# Side-chain changes in a minibinder against a bacterial Smr domain-containing protein

Target, a bacterial Smr domain-containing protein: MNKYAQTPQATLDLHQHTQHQARAAVRAFLSESEHAGYNLVRIIVGRGIHSKEGPVLGDAVRALLRDADYEFRDAKIGEGAEGAIDVKL

Starting minibinder: MPESRPERIYIRRVIDIAMTMEEHRAGKITRDEASEEIANFFLNIAKALEIMEERGLPLSEKNARAAVETVSEAIEKFPAALEKFLEKYRAQ

This is the structural model for those sequences.
């Protein structure tokens, strides 16, 4: 069974977040999502074309997820213009 | 032996509290920001414990000790977090 086959039950959009704000937002979002009983959520980390911190933000979120032992994978939105991370809870 | 989902959520929130205290020590967030974050994590710990009790699921001695150490330090350093937690818990 493909554990990523379902639609994300909640989405957090991190564009316009500083790296510090993003860490706090992601932790709150994951905690709330786990306690809501969600199984799949999405974190949008933006794109690098106009974002000075876009690639750094995605890397920071991935590090946070690894440190807390979450299962996740990269996802693309649209024609790959927006980066996202799908998190299995 | 794998933890139950509520126990896994429980220990993740303990780790989150420790990270929030470290961010405050490092000057990255204010005391009020840290207190608010910790209060929310306390609430989530309480919810996970209620689920484990309701379902008769065990809490490992290792994770219980980690929680006691971290939660006790958080209450000592951020007493407002406990007050904020109680307000949130009573409002539910």
């Amino acid at each position: 069974m493909n554990k990523y086959a379902q639609t994300p039950q909640a989405t957090l959009d991190l564009h316009q977040h500083t790296q510090h704000q993003a860490r706090a937002a992601v932790r709150a979002f994951l905690s709330e999502s786990e306690h809501a009983g969600y199984n799949l959520v999405r974190i949008i980390v933006g794109r690098g074309i106009h974002s000075k911190e876009g690639p750094v933000l995605g890397d920071a979120v991935r590090a946070l997820l690894r440190d807390a032992d979450y299962e996740f994978r990269d996802a693309k939105i649209g024609e790959g213009a927006e980066g996202a991370i799908d998190v299995k809870l | 032996m794998p933890e139950s989902r509520p126990e896994r959520i429980y220990i993740r929130r303990v780790i989150d509290i420790a990270m929030t205290m470290e961010e405050h020590r490092a000057g990255k967030i204010t005391r009020d920001e840290a207190s608010e974050e910790i209060a929310n994590f306390f609430l989530n710990i309480a919810k996970a414990l209620e689920i484990m009790e309701e379902r008769g699921l065990p809490l490992s001695e290792k994770n219980a000790r980690a929680a006691v150490e971290t939660v006790s330090e958080a209450i000592e350093k951020f007493p407002a977090a406990l007050e904020k937690f109680l307000e949130k818990y009573r409002a539910q």

Every structure and outcome here was a computational prediction, and none was measured in a lab.

## R12→T

The call for R12→T was that predicted binding fell far below that of the starting sequence, the initial working design. In the binder's first helix, R12 had formed a salt bridge with target E34, hydrogen-bonded to the backbone of A68 and D69, and rested against Y70. Threonine lacks arginine's reach and charge, which probably explained why the variant could not be placed reliably on the target.

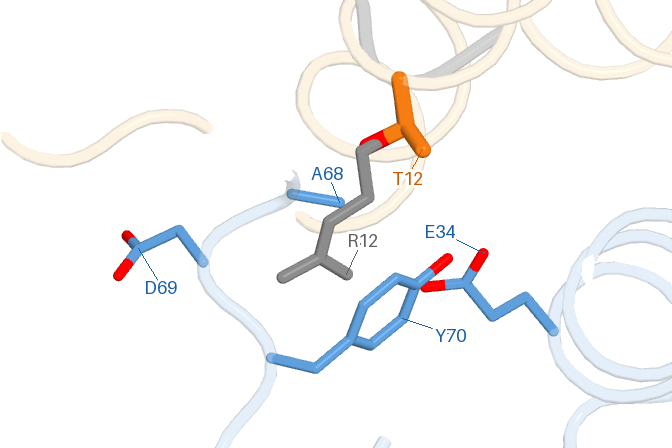
R12→T overlaid on the earlier pose, with the old side chain gray, the new one orange, and target E34, A68, D69 and Y70 blue. Dashes in these pictures mark polar contacts in a single prediction; some don't hold up in repeat predictions, and the text doesn't count them.

## I9→V

With I9→V, predicted affinity worsened sharply. Binder I9, in the first helix, had lain against target E34 and H35, and the valine design had no dependable binding arrangement. Valine is only one carbon smaller, so the fit appeared sensitive to even a small loss of nonpolar surface.

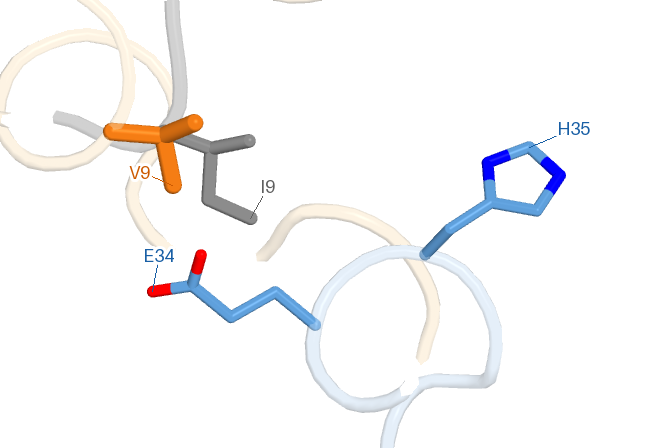
I9→V beside target E34 and H35.

## I9→S and E23→Q

For I9→S with E23→Q, computed binding was much lower, and the binder's placement became uncertain. Serine removed most of the bulk that had met target E34 and H35. Farther along the first helix, glutamine removed the charge that had paired with target R27. Either loss could have mattered.

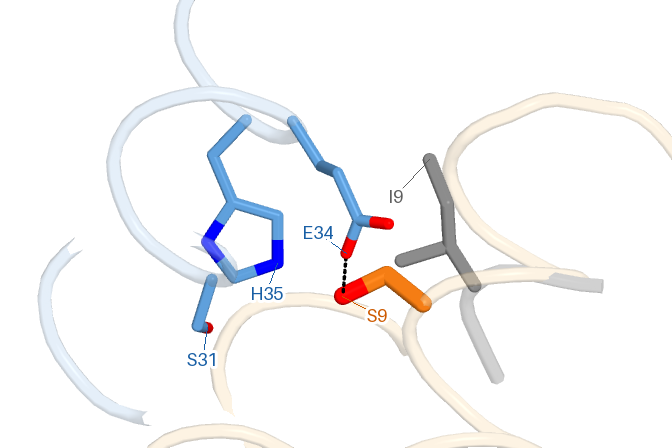
I9→S beside target S31, E34 and H35.

## R12→H and N44→F

The binder was altered by R12→H and N44→F, and its predicted grip loosened. Histidine, shorter and mostly neutral, was unlikely to reproduce arginine's links to target E34, A68 and D69. In the second helix, phenylalanine could not supply the hydrogen bond from N44 to target S31. No trustworthy complex emerged, and the two effects could not be separated.

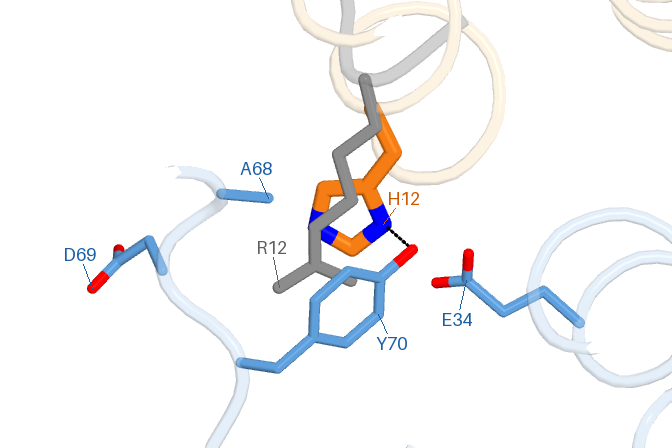
R12→H near target E34, A68, D69 and Y70.

## N44→E

The call for N44→E was a steep drop in expected binding. Binder N44 had hydrogen-bonded to target S31 and leaned on H35. Glutamate may have been repelled by a target helix already carrying E32 and E34, although there was no reliable structure to check this against.

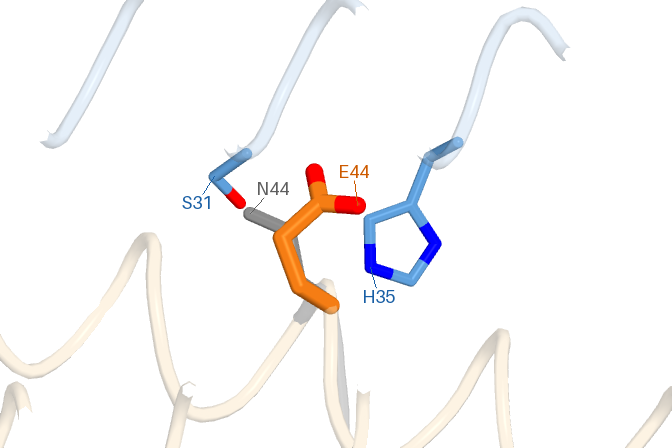
N44→E overlaid on the earlier pose, with target S31 and H35.

## R5→Y

After R5→Y, modelled affinity worsened greatly. Near the start of the first helix, R5 had hydrogen-bonded to a target loop, at N39 and the backbone of Y38. A rigid ring probably could not imitate arginine's flexible reach and hydrogen-bond donors. The variant's position on the target was unresolved.

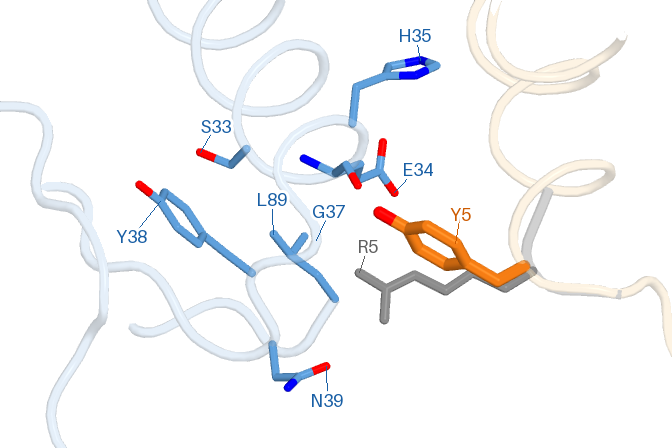
R5→Y overlaid on the earlier pose, near target G37, Y38, N39 and L89.

## E23→N and N44→E

For E23→N with N44→E, predicted binding was far lower, with no convincing arrangement of the chains. Asparagine gave up the charge that had attracted target R27, while glutamate again replaced the amide beside target S31 and H35. Because N44→E had been very costly alone, this design said little about E23→N.

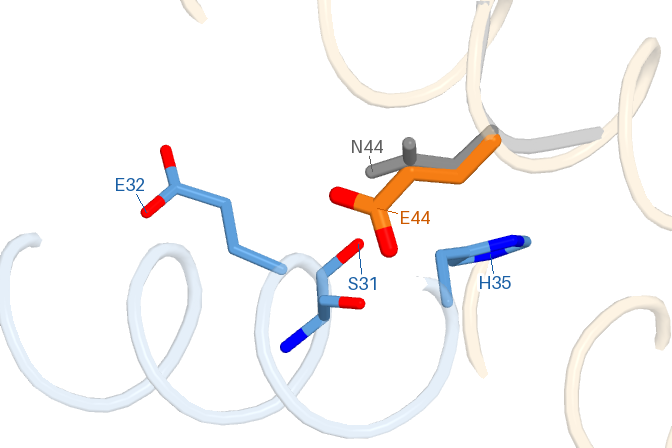
N44→E overlaid on the earlier pose, with target S31, E32 and H35.

## E23→D and K28→H

The binder was altered by E23→D and K28→H, and its modelled grip tightened greatly. Binder E23 had formed a salt bridge with target R27, whereas the shorter D23 engaged both R23 and R27 of the target. In the following binder loop, K28 had only grazed target H20, but H28 settled against it.

Elsewhere, binder M19 gained contact with target L64. Binder K47 packed against and hydrogen-bonded to target H35, which lost its packing with binder I9 and N44. Better charge placement and closer loop packing were both plausible causes, but neither change was tested alone. Both were carried forward in the new working design.

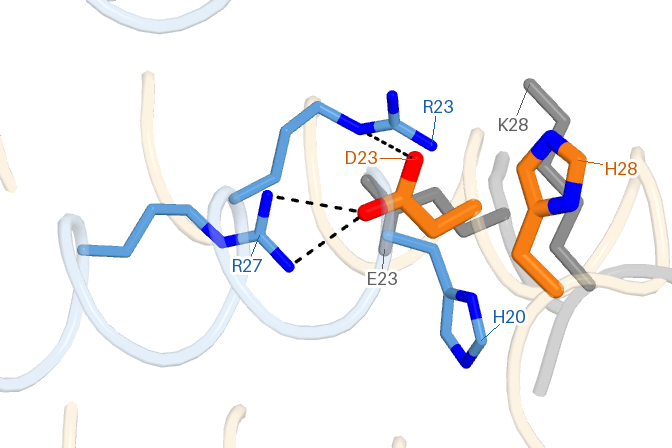
E23→D and K28→H with target H20, R23 and R27.

## D16→P

The call for D16→P was that predicted binding fell far below that of the new working design. Binder D16 had lain against target R27 from the middle of the first helix. Proline lacks the backbone hydrogen-bond donor that a helix needs there, so it may have distorted the main binding surface. The bound orientation was left in doubt.

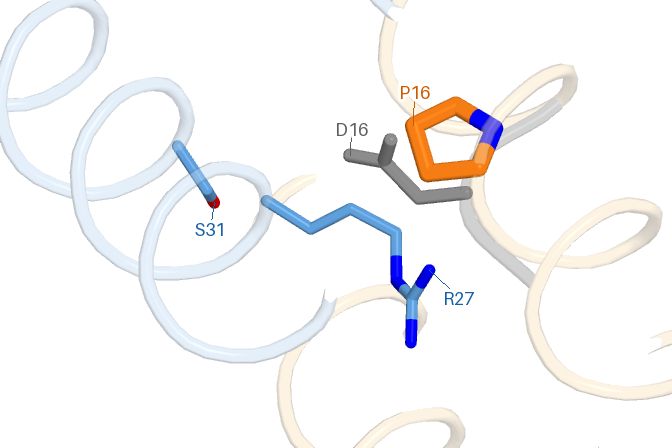
D16→P beside target R27 and S31.

## R12→T with D23 and H28 in place

When R12→T was made in this working design, computed affinity worsened severely. As before, no reliable complex was predicted. The gains around target H20 and R23 apparently could not compensate for removing the arginine that linked target E34 to the backbone of A68 and D69.

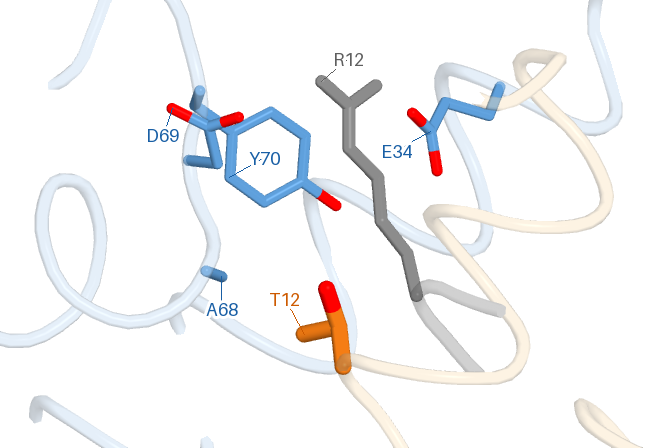
R12→T near target E34, A68, D69 and Y70.

## M19→Y

For M19→Y, expected binding was much lower. In the first helix, M19 had packed against target R27 and L64. Tyrosine kept R27 but traded L64 for packing and a hydrogen bond with D67, while binder T20 lost its hydrogen bond to target R27. The ring may have fitted less well than flexible methionine, at a cost that its new hydrogen bond did not repay.

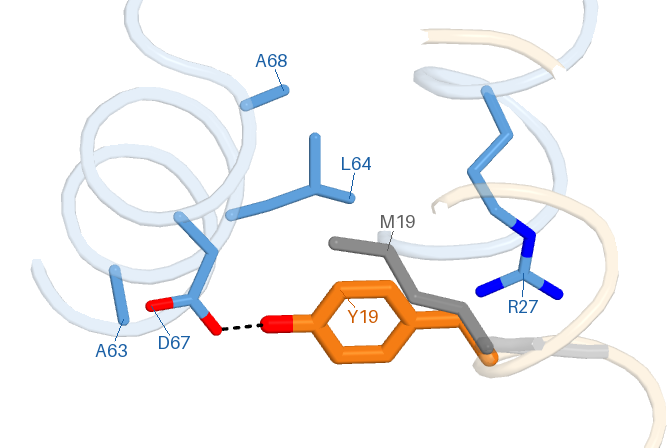
M19→Y among target R27, L64, D67 and A68.

## R12→K and R13→K

The binder was altered by R12→K and R13→K, and its predicted grip loosened drastically. Both first-helix arginines had formed salt bridges with target E34. R12 had also hydrogen-bonded to the target backbone, and R13 to target S31 and Y70. The lysines preserved the charge yet gave no dependable placement, suggesting that at least one position needed arginine's broad, flat hydrogen-bonding group.

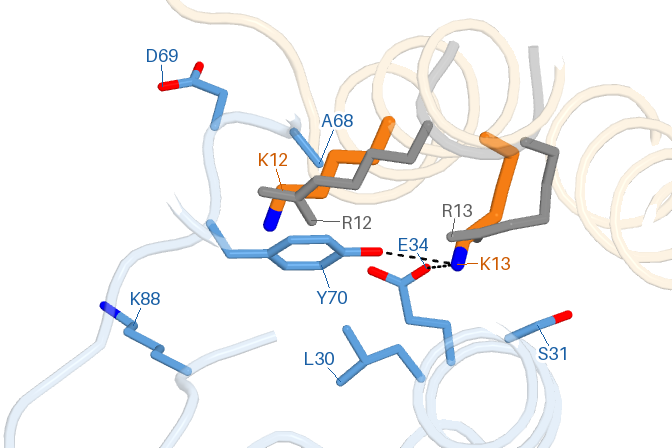
R12→K and R13→K near target S31, E34, A68, D69 and Y70.

## R5→Q

The call for R5→Q was a large fall in modelled binding. Glutamine lost the hydrogen bonds to target N39 and the Y38 backbone, and merely brushed L89. Binder K47 also lost its hydrogen bond to target H35. Taken with R5→Y, this suggested that hydrogen-bonding ability was insufficient without arginine's shape or charge.

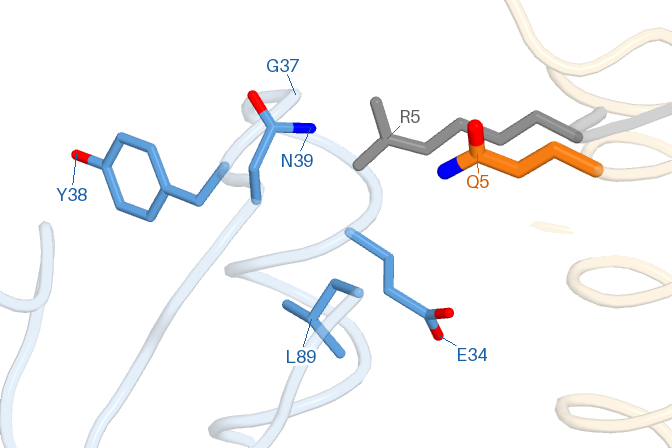
R5→Q near target Y38, N39 and L89.

## I9→K

With I9→K, predicted affinity worsened greatly, and the complex was poorly defined. Binder I9 had rested on target E34. Lysine might seem a natural partner for that glutamate, but this result, like the one for valine, pointed to a need for isoleucine's particular nonpolar shape.

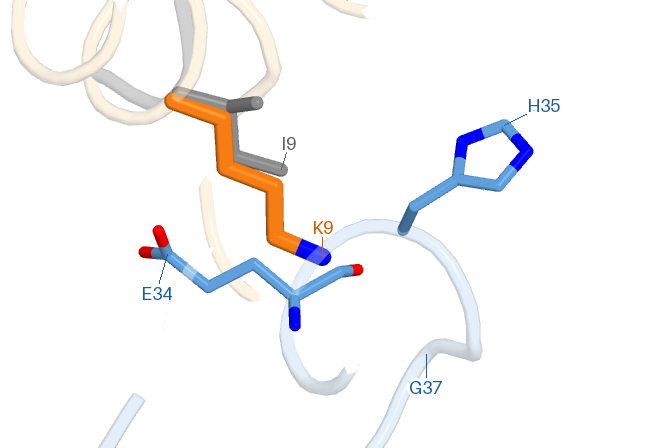
I9→K overlaid on the earlier pose, with target E34, H35 and G37.

## R13→Y

For R13→Y, computed binding was far lower. Binder R13 had paired with target E34, packed against S31, and hydrogen-bonded to S31 and Y70. Neutral tyrosine could not keep the salt bridge, and its ring probably suited this polar network poorly. No clear binding mode emerged.

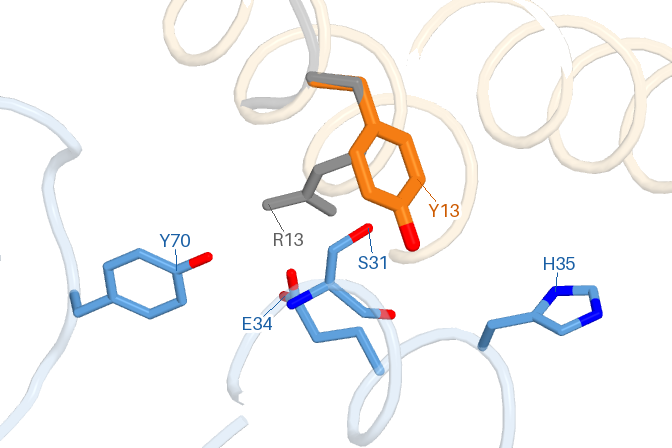
R13→Y overlaid on the earlier pose, with target S31, E34, H35 and Y70.

## R5→W and E37→K

The binder was altered by R5→W and E37→K, and its expected grip became much looser. Tryptophan replaced the arginine that had reached target Y38 and N39. In the second helix, lysine reversed a charge that had paired with target R27, inviting repulsion. With both changes made together and the binder's placement uncertain, neither could be singled out.

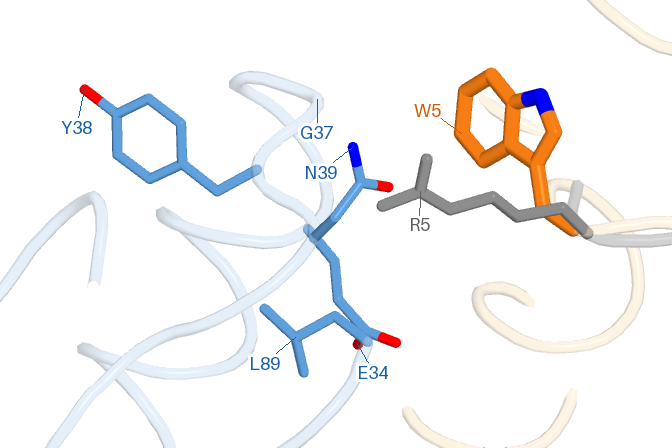
R5→W overlaid on the earlier pose, near target Y38, N39 and L89.

## M19→E

The call for M19→E was that predicted binding went sharply down. Methionine had offered a flexible, nonpolar surface to target R27 and L64. Glutamate could in principle pair with R27, but a charge beside L64 and near acidic D67 was probably unfavorable. The prediction did not settle on a bound arrangement.

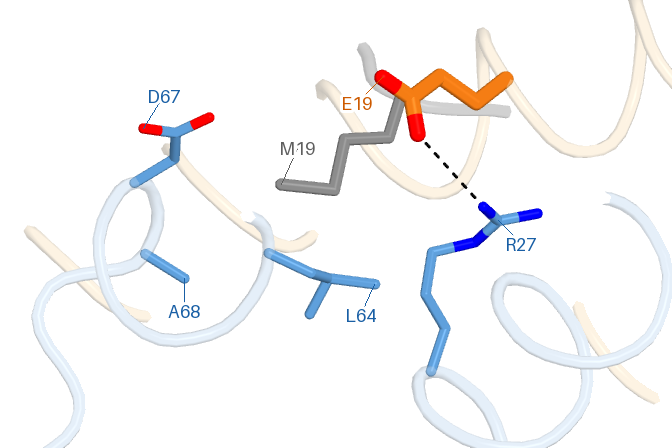
M19→E among target R27, L64, D67 and A68.

## D16→W and F41→E

After D16→W and F41→E, modelled affinity worsened severely. Binder W16 kept the contact with target R27, spread onto L64, A68 and Y70, and hydrogen-bonded to Y70. In the second helix, F41 had covered target R27 and S31, whereas E41 formed a salt bridge with R27. Binder E37 and N44 also gained contacts, with target R27 and H35 respectively.

However, binder R12 lost its hydrogen bond to the target A68 backbone, and target R27 lost its packing with binder M19 and its hydrogen bond with T20. The new contacts seemed to be worth less than those they displaced, though the share due to each change was unknown.

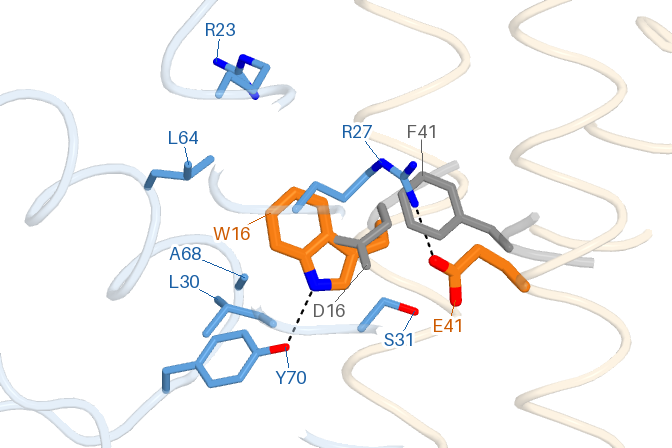
D16→W and F41→E with target R27, S31, L64, A68 and Y70.

## I11→R

For I11→R, predicted binding was higher. In the first helix, I11 had made no consistent contact with the target, whereas arginine reached D69 in a target loop and formed a salt bridge. Binder M19 also gained packing against target D67. Hydrogen bonds were lost between binder R5 and target N39, and from binder R13 and N44 to target S31. The new charge pair plausibly helped outweigh those losses, and the change was kept.

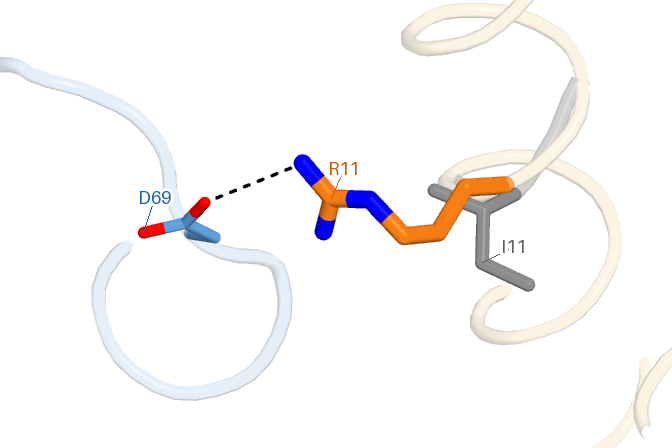
I11→R beside target D69.

## The final design

The best design overall carried I11→R, E23→D and K28→H. Its predicted binding was far better than that of the start, and its interface was modelled with confidence.

Final sequence: MPESRPERIYRRRVIDIAMTMEDHRAGHITRDEASEEIANFFLNIAKALEIMEERGLPLSEKNARAAVETVSEAIEKFPAALEKFLEKYRAQ

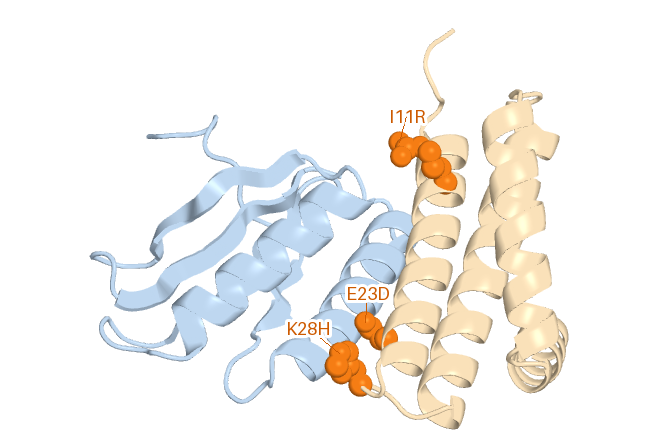
The whole final complex, with the target pale blue, the binder pale orange, and the side chains from I11→R, E23→D and K28→H as orange spheres.

## What this target wanted from a binder

The predictions favored arginines along the early part of the first helix. Binder R5 reached the target Y38 backbone, R11 paired with target D69, and R12 and R13 gathered around target E34 and Y70. Beside them, isoleucine was preferred at position 9.

Farther along, the predictions favored acids facing the target's arginines, with binder D23 meeting target R23 and R27, and binder E37 meeting R27. Binder D16, T20 and F41 also surrounded R27, while flexible, nonpolar M19 extended from it to target L64, D67 and A68. At the edges, binder H28 lay against target H20 and binder K47 engaged target H35.

The predictions disfavored replacing the interface arginines, shrinking or charging position 9, placing a ring or an acid at 19, putting proline at 16, and putting glutamate at 44. Extra contacts from bulky residues brought no benefit in designs that also disturbed the packing and hydrogen bonds around target R27. The favored designs preserved the central network and added complementary contacts at its margins.